Q: The target is the toxin-antitoxin biofilm protein TabA from Clostridium. Its site spans several strands, the neighbouring loops and a short stretch of helix.

The target sequence is: MILDKIENSKQYFCLNSNLEKAFKFLVDNNFKELADGRYEIDSDNVYALVQSYTTKDCKDNKWESHEKYIDIQYIASGEETIVWTPVKELTISENLLEERDVIFYNETNYFSDLNLKEGYFGIFFPEDGHKPCFISNKPAEIKKVVLKVKA

The starting 88-residue minibinder is: RRRLSEEEALRLADAFKEALNARFGSDSLGLSNQARRILFEAYEAGLDADEVLRRLEEVRRIARKMSYDEAVELLDELEREVERLMRR

Computed backbone of the complex, before any changes:
């Protein structure tokens, strides 16, 4: 797991050959003007999900991980807390890898809060369990970009 | 005609969120918010519950099998349909 600001992204390009393409998409776009949806950056090797939502209702989210894709979760507007723990600390509740690139996990009390604000990203590798979570005491509107980079 | 109640809109929005989350996890947060907004707009406009509920129930039933792109298209179509109904 990596938490950093977009200006520091170049140091991570060596970790996977497709990360530079993903970060270039973040730098080259004005997300205030870009419509929500799915964007192909390099076929199924790199794509983005541009999303808008409010952070007030995280109670139904589950711990999850992905095996085929690395997640880059970038906050284009607003702020969000994502909780993280290594998947080795988690117990599987539902394995959907055959249909979708996702594993769901049971709840845990052993995790860290990752606080992301505008201009920040988290990188979640296959070994990283994560769950988006609203911690603020006020509703927040979020513009988030979730980049999927083939691991 | 029977109007969509606030309680019905909230229950349907939660049912949509559950279906999308079960299939896509947190990747569906934007889609779930779109569905909630559509339902709340239909409620505030006083739209005919039968027309809105039938369409939404169909979408909810197939959401467990659709691709992410199909879900995006379907919610966009539903949003346009609600807007047309509001102009009538």
């Amino acid at each position: 797991m990596i938490l950093d600001k977009i200006e520091n992204s170049k140091q991570y390009f060596c970790l996977n050959s497709n990360l530079e393409k993903a970060f270039k998409f973040l730098v080259d776009n004005n997300f205030k003007e870009l419509a929500d949806g799915r964007y192909e950056i390099d076929s199924d090797n790199v794509y983005a999900l541009v999303q808008s939502y409010t952070t007030k209702d995280c109670k139904d989210n589950k711990w999850e991980s992905h095996e085929k894709y690395i997640d880059i979760q970038y906050i284009a507007s607003g702020e969000e807390t994502i909780v993280w723990t290594p998947v080795k600390e988690l117990t599987i509740s539902e394995n959907l890898l055959e249909e979708r690139d996702v594993i769901f996990y049971n709840e845990t009390n052993y995790f860290s809060d990752l606080n992301l604000k505008e201009g920040y990203f988290g990188i979640f590798f296959p070994e990283d369990g994560h769950k988006p979570c609203f911690i603020s005491n006020k509703p927040a509107e979020i513009k988030k970009v979730v980049l999927k980079v083939k691991a | 005609r029977r109007r969509l109640s606030e309680e019905e809109a909230l229950r349907l929005a939660d049912a949509f969120k559950e279906a999308l989350n079960a299939r896509f996890g947190s990747d569906s947060l934007g889609l779930s918010n779109q569905a909630r907004r559509i339902l709340f707009e239909a409620y505030e406009a006083g739209l005919d519950a039968d027309e809105v509920l039938r369409r939404l129930e169909e979408v909810r039933r197939i959401a467990r099998k659709m691709s992410y792109d199909e879900a995006v298209e379907l919610l966009d179509e539903l949003e346009r349909e609600v807007e047309r109904l509001m102009r009538r």

How are its variants judged?

A: Every structure and binding outcome here comes from computation rather than experiment. Each trial makes substitutions in the binder and is compared with the parent sequence, the best design up to that point.

Q: Do D27->E and L29->S, in helix 2, impair binding?

A: Yes, predicted binding is greatly impaired. In the parent sequence, D27 forms a salt bridge with target K148 and L29 rests against target Y53 and P132. The variant has no reliable pose, and neither substitution can be blamed alone.

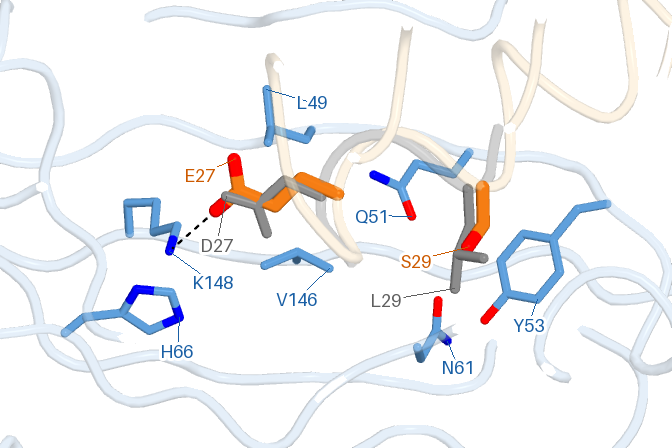
D27->E and L29->S near target Y53 and K148, with old side chains gray, new ones orange and target residues blue. The close-ups each come from a single predicted structure, whose polar contacts are dashed; the text goes by what most predictions agree on, which may be fewer bonds.

Q: What does L29->H do to the strength of the complex?

A: It is predicted to weaken it. Histidine keeps the contact with target Y53 and hydrogen-bonds to N61, but loses P132. A polar bond seems a poor exchange for leucine's nonpolar fit.

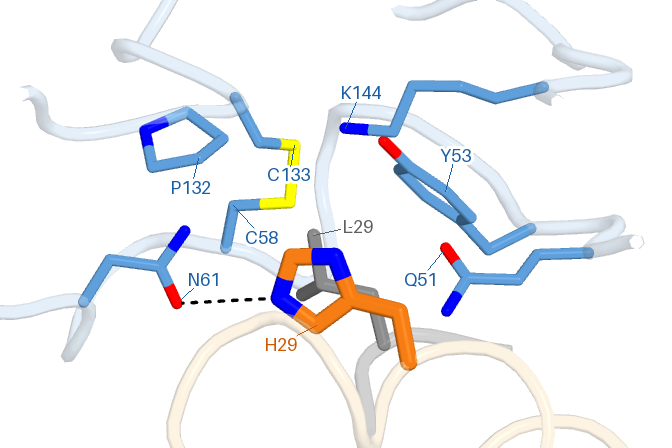
L29->H beside target Y53, N61 and P132.

Q: Would you expect A22->F in helix 1, with G30->A in helix 2, to help engagement?

A: No, they should hinder it severely. A22 grazes target L96 and F104, while G30 skims target Q51 to Y53. Larger side chains may not fit, but no dependable pose emerges to show this.

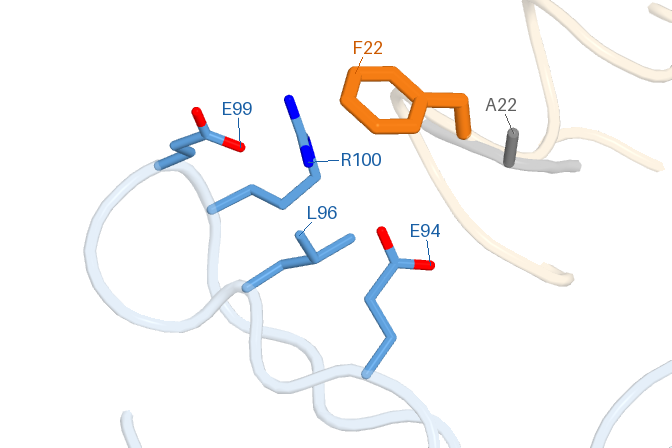
A22->F near target E94, L96 and R100.

Q: Is complex formation favoured or disfavoured by G30->L?

A: Strongly disfavoured in the prediction, with the binder's placement again uncertain. Glycine, lacking a side chain, probably lets helix 2 lie close to the target strand carrying Q51 to Y53.

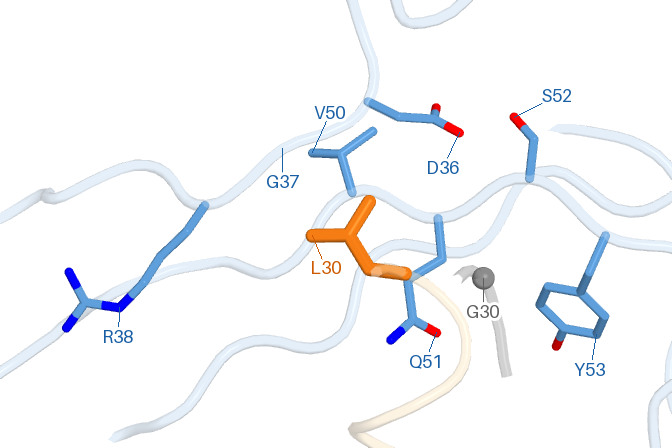
G30->L beside target Q51, S52 and Y53.

Q: Does N33->G, in helix 2, make this a weaker binder?

A: No, a stronger one is predicted. Asparagine's packing against target Y53 gives way to a light touch, while binder K17 gains contacts with target K59 and N61, and binder R37 bonds to the backbone of target S52. Removing bulk may let the neighbours settle in. G33 joins the parent sequence.

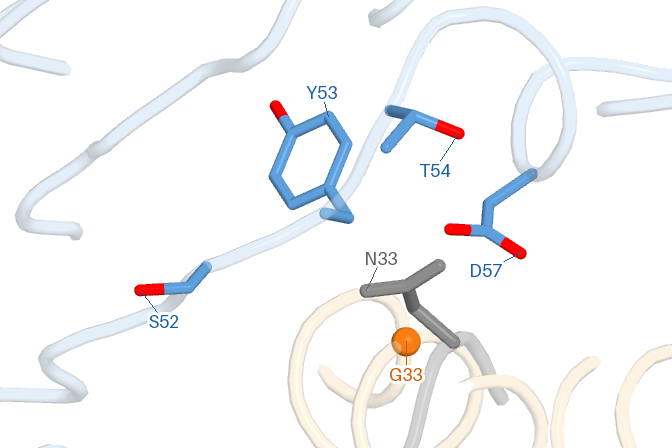
N33->G beside target S52, Y53 and D57.

Q: Do D27->A and S28->V impair binding?

A: Yes, modelled binding is impaired. Alanine retains the backbone hydrogen bond to target Q51 but gives up L49 packing and the K148 salt bridge. Valine, like serine, only brushes target Q51, so position 27 is the likelier cause, though this trial does not isolate it.

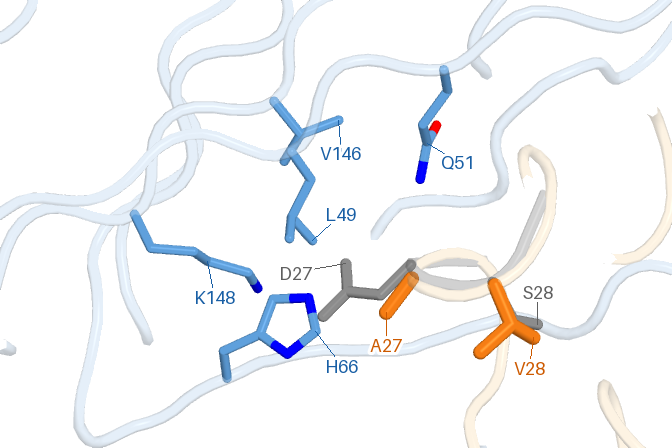
D27->A and S28->V near target L49, Q51 and K148.

Q: What does L29->R do to the strength of the complex?

A: It is predicted to weaken it sharply, leaving no trustworthy pose. A long, charged side chain presumably suits the surface at target Y53 much less than leucine does.

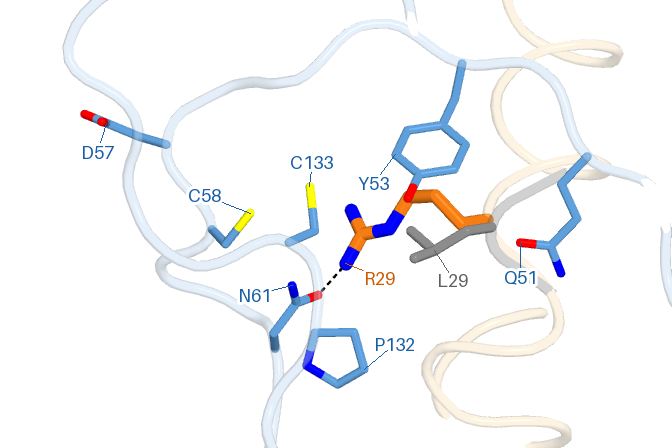
L29->R near target Y53, D57 and P132.

Q: Would you expect N21->H in helix 1, with L29->I, to help engagement?

A: No, they should hinder it. Histidine packs against target N61, K62 and F104, which asparagine hardly reaches, and isoleucine still meets target Y53. These contacts do not explain the decline.

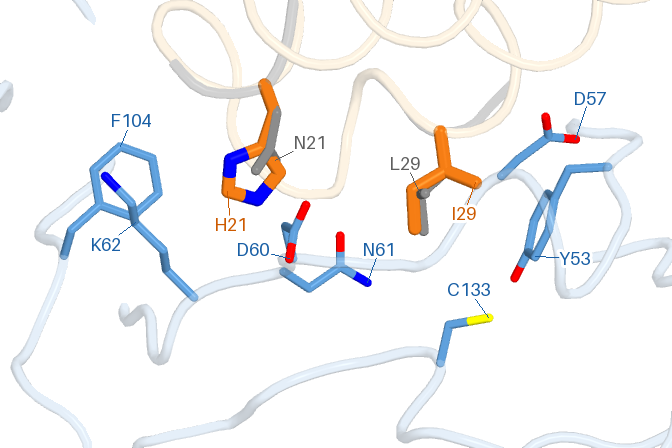
N21->H and L29->I near target Y53, N61, K62 and F104.

Q: Is complex formation favoured or disfavoured by K65->Q, in helix 3?

A: Neither; predicted formation is about the same. Neither side chain holds a lasting contact with the target, and the parent sequence keeps lysine.

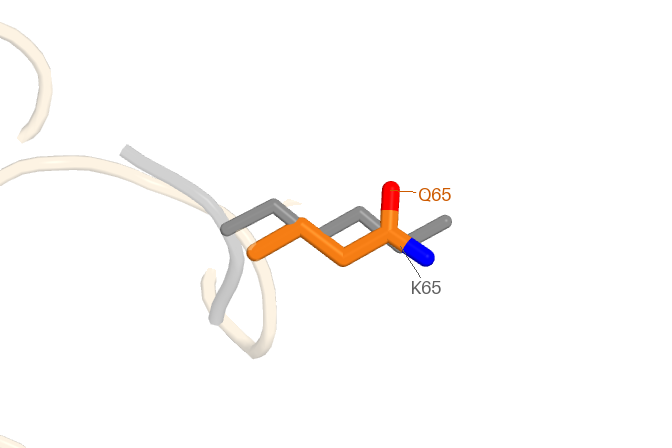
K65->Q, with no target residue close enough to draw.

Q: Do L29->W and G30->H make this a weaker binder?

A: Yes, far weaker by prediction. Tryptophan extends beyond target Y53 to residues including C58 and P132, and histidine reaches target G37 and L49. However, binder K17 loses its hold on target D57 and K59, suggesting that the bulk displaces helix 1.

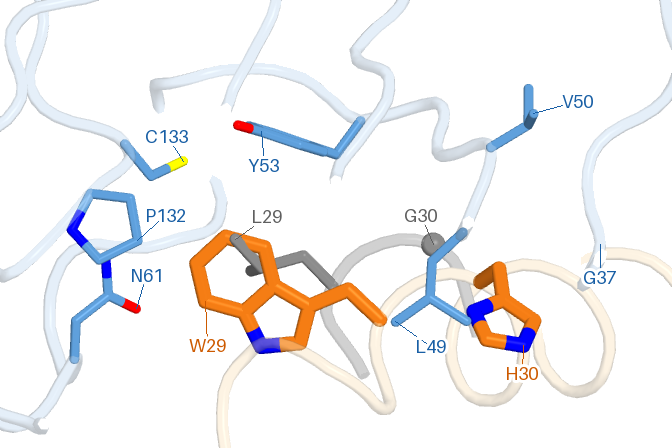
L29->W and G30->H among target G37, L49, Y53 and P132.

Q: Does D27->N impair binding?

A: Yes, computed binding suffers. Asparagine preserves the contacts with target L49 and Q51 but cannot form the K148 salt bridge. That bridge apparently outweighs any repulsion from the target's nearby E64 and D71.

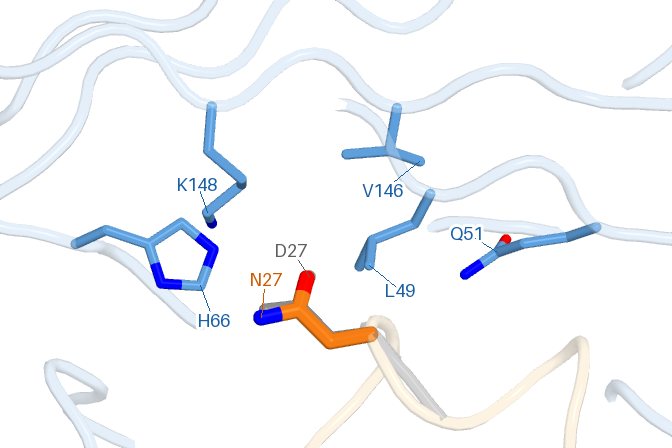
D27->N beside target L49, Q51 and K148.

Q: What do L10->E in helix 1 and M66->E in helix 3 do to the strength of the complex?

A: They are predicted to strengthen it. Neither old residue makes steady contact, nor does E10 here, but E66 lies against target R38 and L49. Binder N21 and Q34 also gain hydrogen bonds to target N61 and D36, respectively. Glutamate may suit the positive R38, though the credit belongs to the pair, and both carry forward.

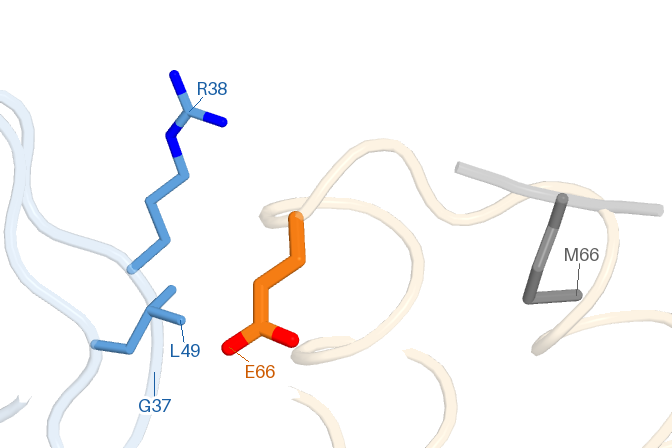
M66->E near target R38 and L49, with the old binder laid onto the new pose.

Q: Would you expect the reversal G33->N to help engagement?

A: No, it should hinder it greatly. Asparagine regains target Y53 and bonds to the S52 backbone, but binder L29 and R36 stop packing against target D57, and binder K17 loses its bond to target N61. The local gain seems to cost the wider fit.

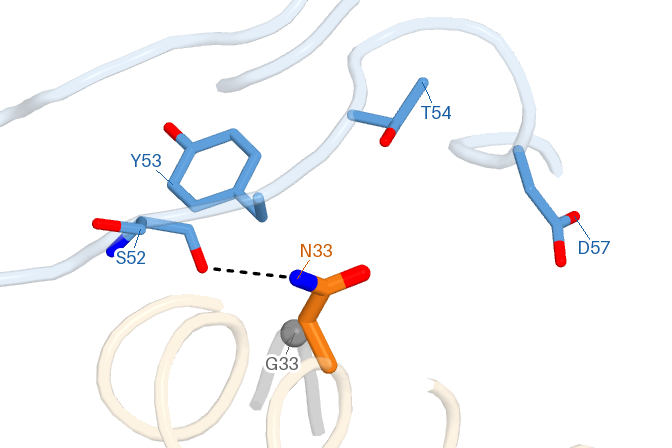
G33->N beside target S52, Y53 and D57.

Q: Is complex formation favoured or disfavoured by G33->M with R36->K, both in helix 2?

A: Heavily disfavoured, as modelled. Methionine presses against target Y53 and D57, while lysine keeps arginine's salt bridge to D57 without its packing. Binder L29 also loses that contact. This fits a need for glycine at 33, although the lysine may contribute.

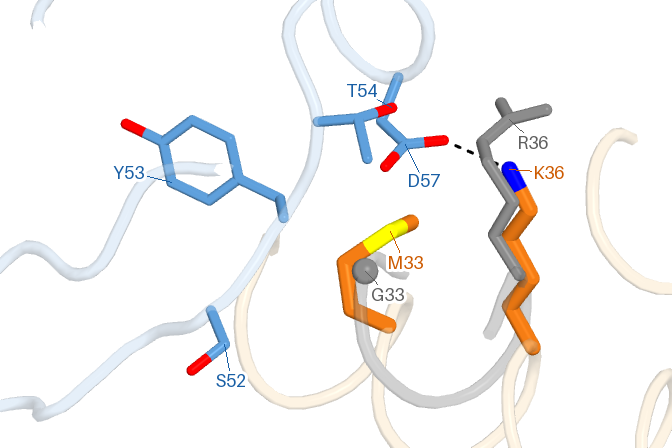
G33->M and R36->K near target Y53 and D57.

Q: Do A22->V and S26->L make this a weaker binder?

A: Yes, a much weaker one is expected, and no convincing pose appears. S26, in helix 2, hydrogen-bonds to target E64 and sits against P132. Leucine lacks its hydroxyl, but crowding by valine could also matter.

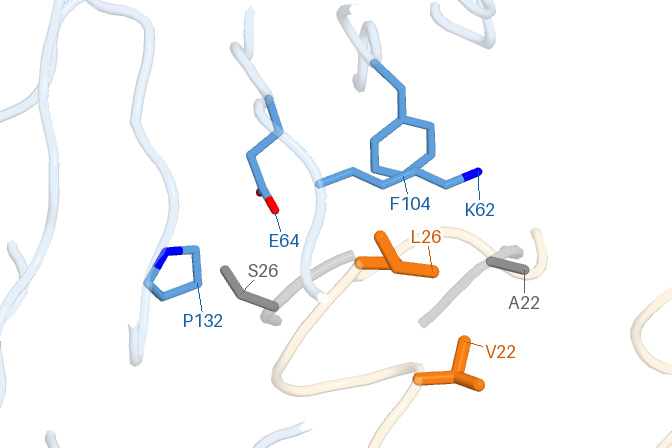
A22->V and S26->L near target E64, F104 and P132.

Q: Does K65->Q impair binding in the current parent sequence?

A: No, it improves predicted binding. Lysine now just grazes target R38, whereas glutamine hydrogen-bonds to its backbone. The same substitution is neutral in the earlier trial, so E10 and E66 may have brought helix 3 within reach. Q65 is kept.

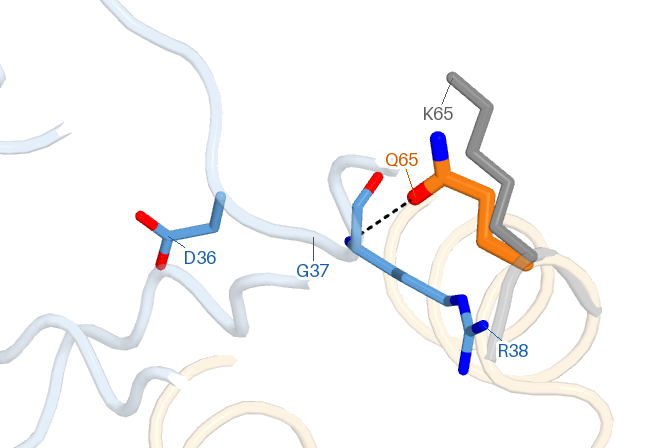
K65->Q beside target D36, G37 and R38.

Q: What does Q65->T do to the strength of the complex?

A: It weakens it greatly in the prediction. The bond to target R38 disappears, and binder Q34, R61 and I62 lose contacts with target D36. Threonine is probably too short to secure this edge.

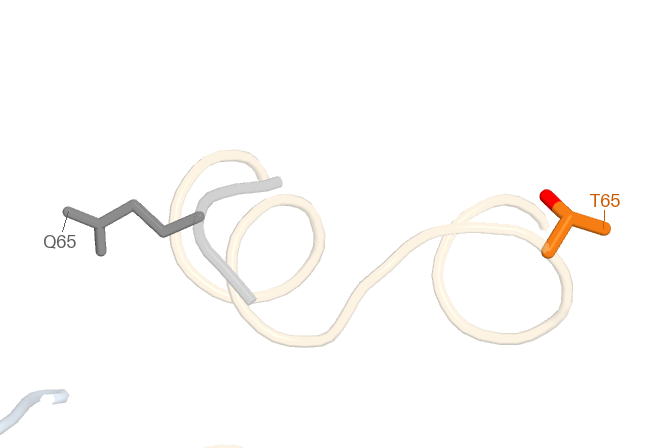
Q65->T, with the old binder laid onto the new pose and no target residue close enough to draw.

Q: Would you expect D27->N with S28->V to help engagement?

A: No, they should hinder it. Position 27 keeps its backbone bond to target Q51 but loses L49 and K148, and valine adds no new contact. Again, the missing charge is a plausible cause.

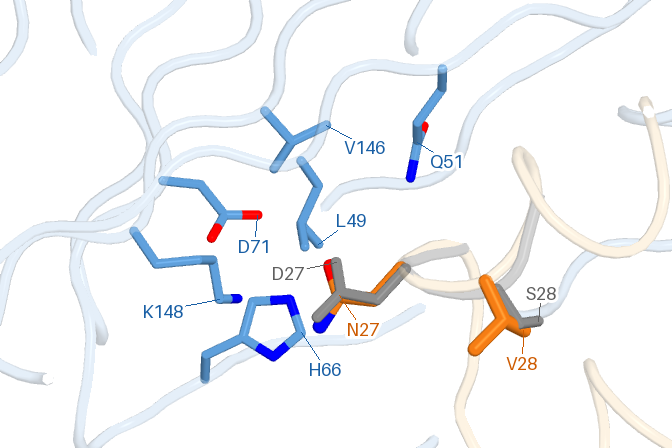
D27->N and S28->V near target L49, Q51 and K148.

Q: Is complex formation favoured or disfavoured by S28->E?

A: Strongly disfavoured, by prediction. Where serine merely brushes target Q51, glutamate gains a backbone hydrogen bond with target Y47 and a salt bridge to K148, but approaches the negative E64. Binder D27 and E66 both lose target L49, so repulsion or a shifted fit may be responsible.

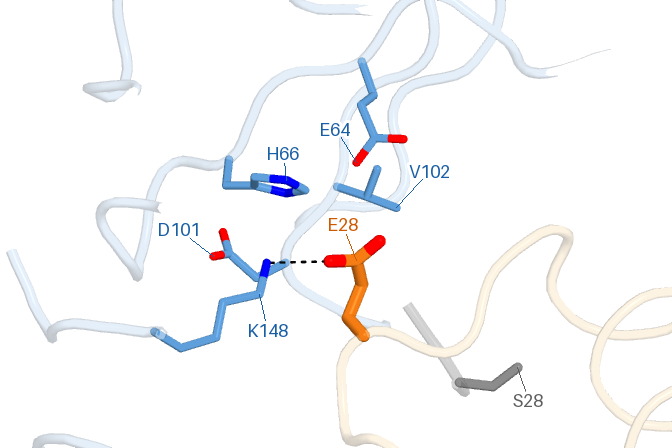
S28->E near target E64, H66 and K148.

Q: Which design comes out best overall?

A: The one carrying L10->E, N33->G, K65->Q and M66->E. Its predicted binding is far better than the start's, with a confidently modelled interface in which E10 now forms a salt bridge to target K56.

Its sequence is: RRRLSEEEAERLADAFKEALNARFGSDSLGLSGQARRILFEAYEAGLDADEVLRRLEEVRRIARQESYDEAVELLDELEREVERLMRR

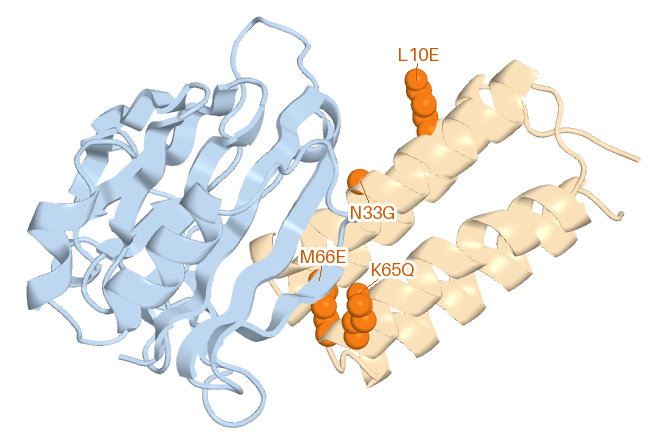
The whole final complex, with the target pale blue, the binder pale orange and side chains that differ from the start as orange spheres.

Q: What does this target want from a binder?

A: The predictions favour a close-fitting helix 2: a small hydroxyl at 26 for target E64, aspartate at 27 for target K148, leucine at 29 for target Y53, arginine at 36 for target D57, and glycines at 30 and 33. On the flanks, they favour hydrogen bonds from binder K17 and N21 to target N61, glutamine at 65 reaching the backbone of target R38, and the glutamates at 10 and 66 together.

They disfavour bulk at 30 or 33, a neutral residue at 27, glutamate at 28, histidine or arginine at 29, and threonine at 65. Extra contacts at one position tend not to help when the surrounding interface loses its own.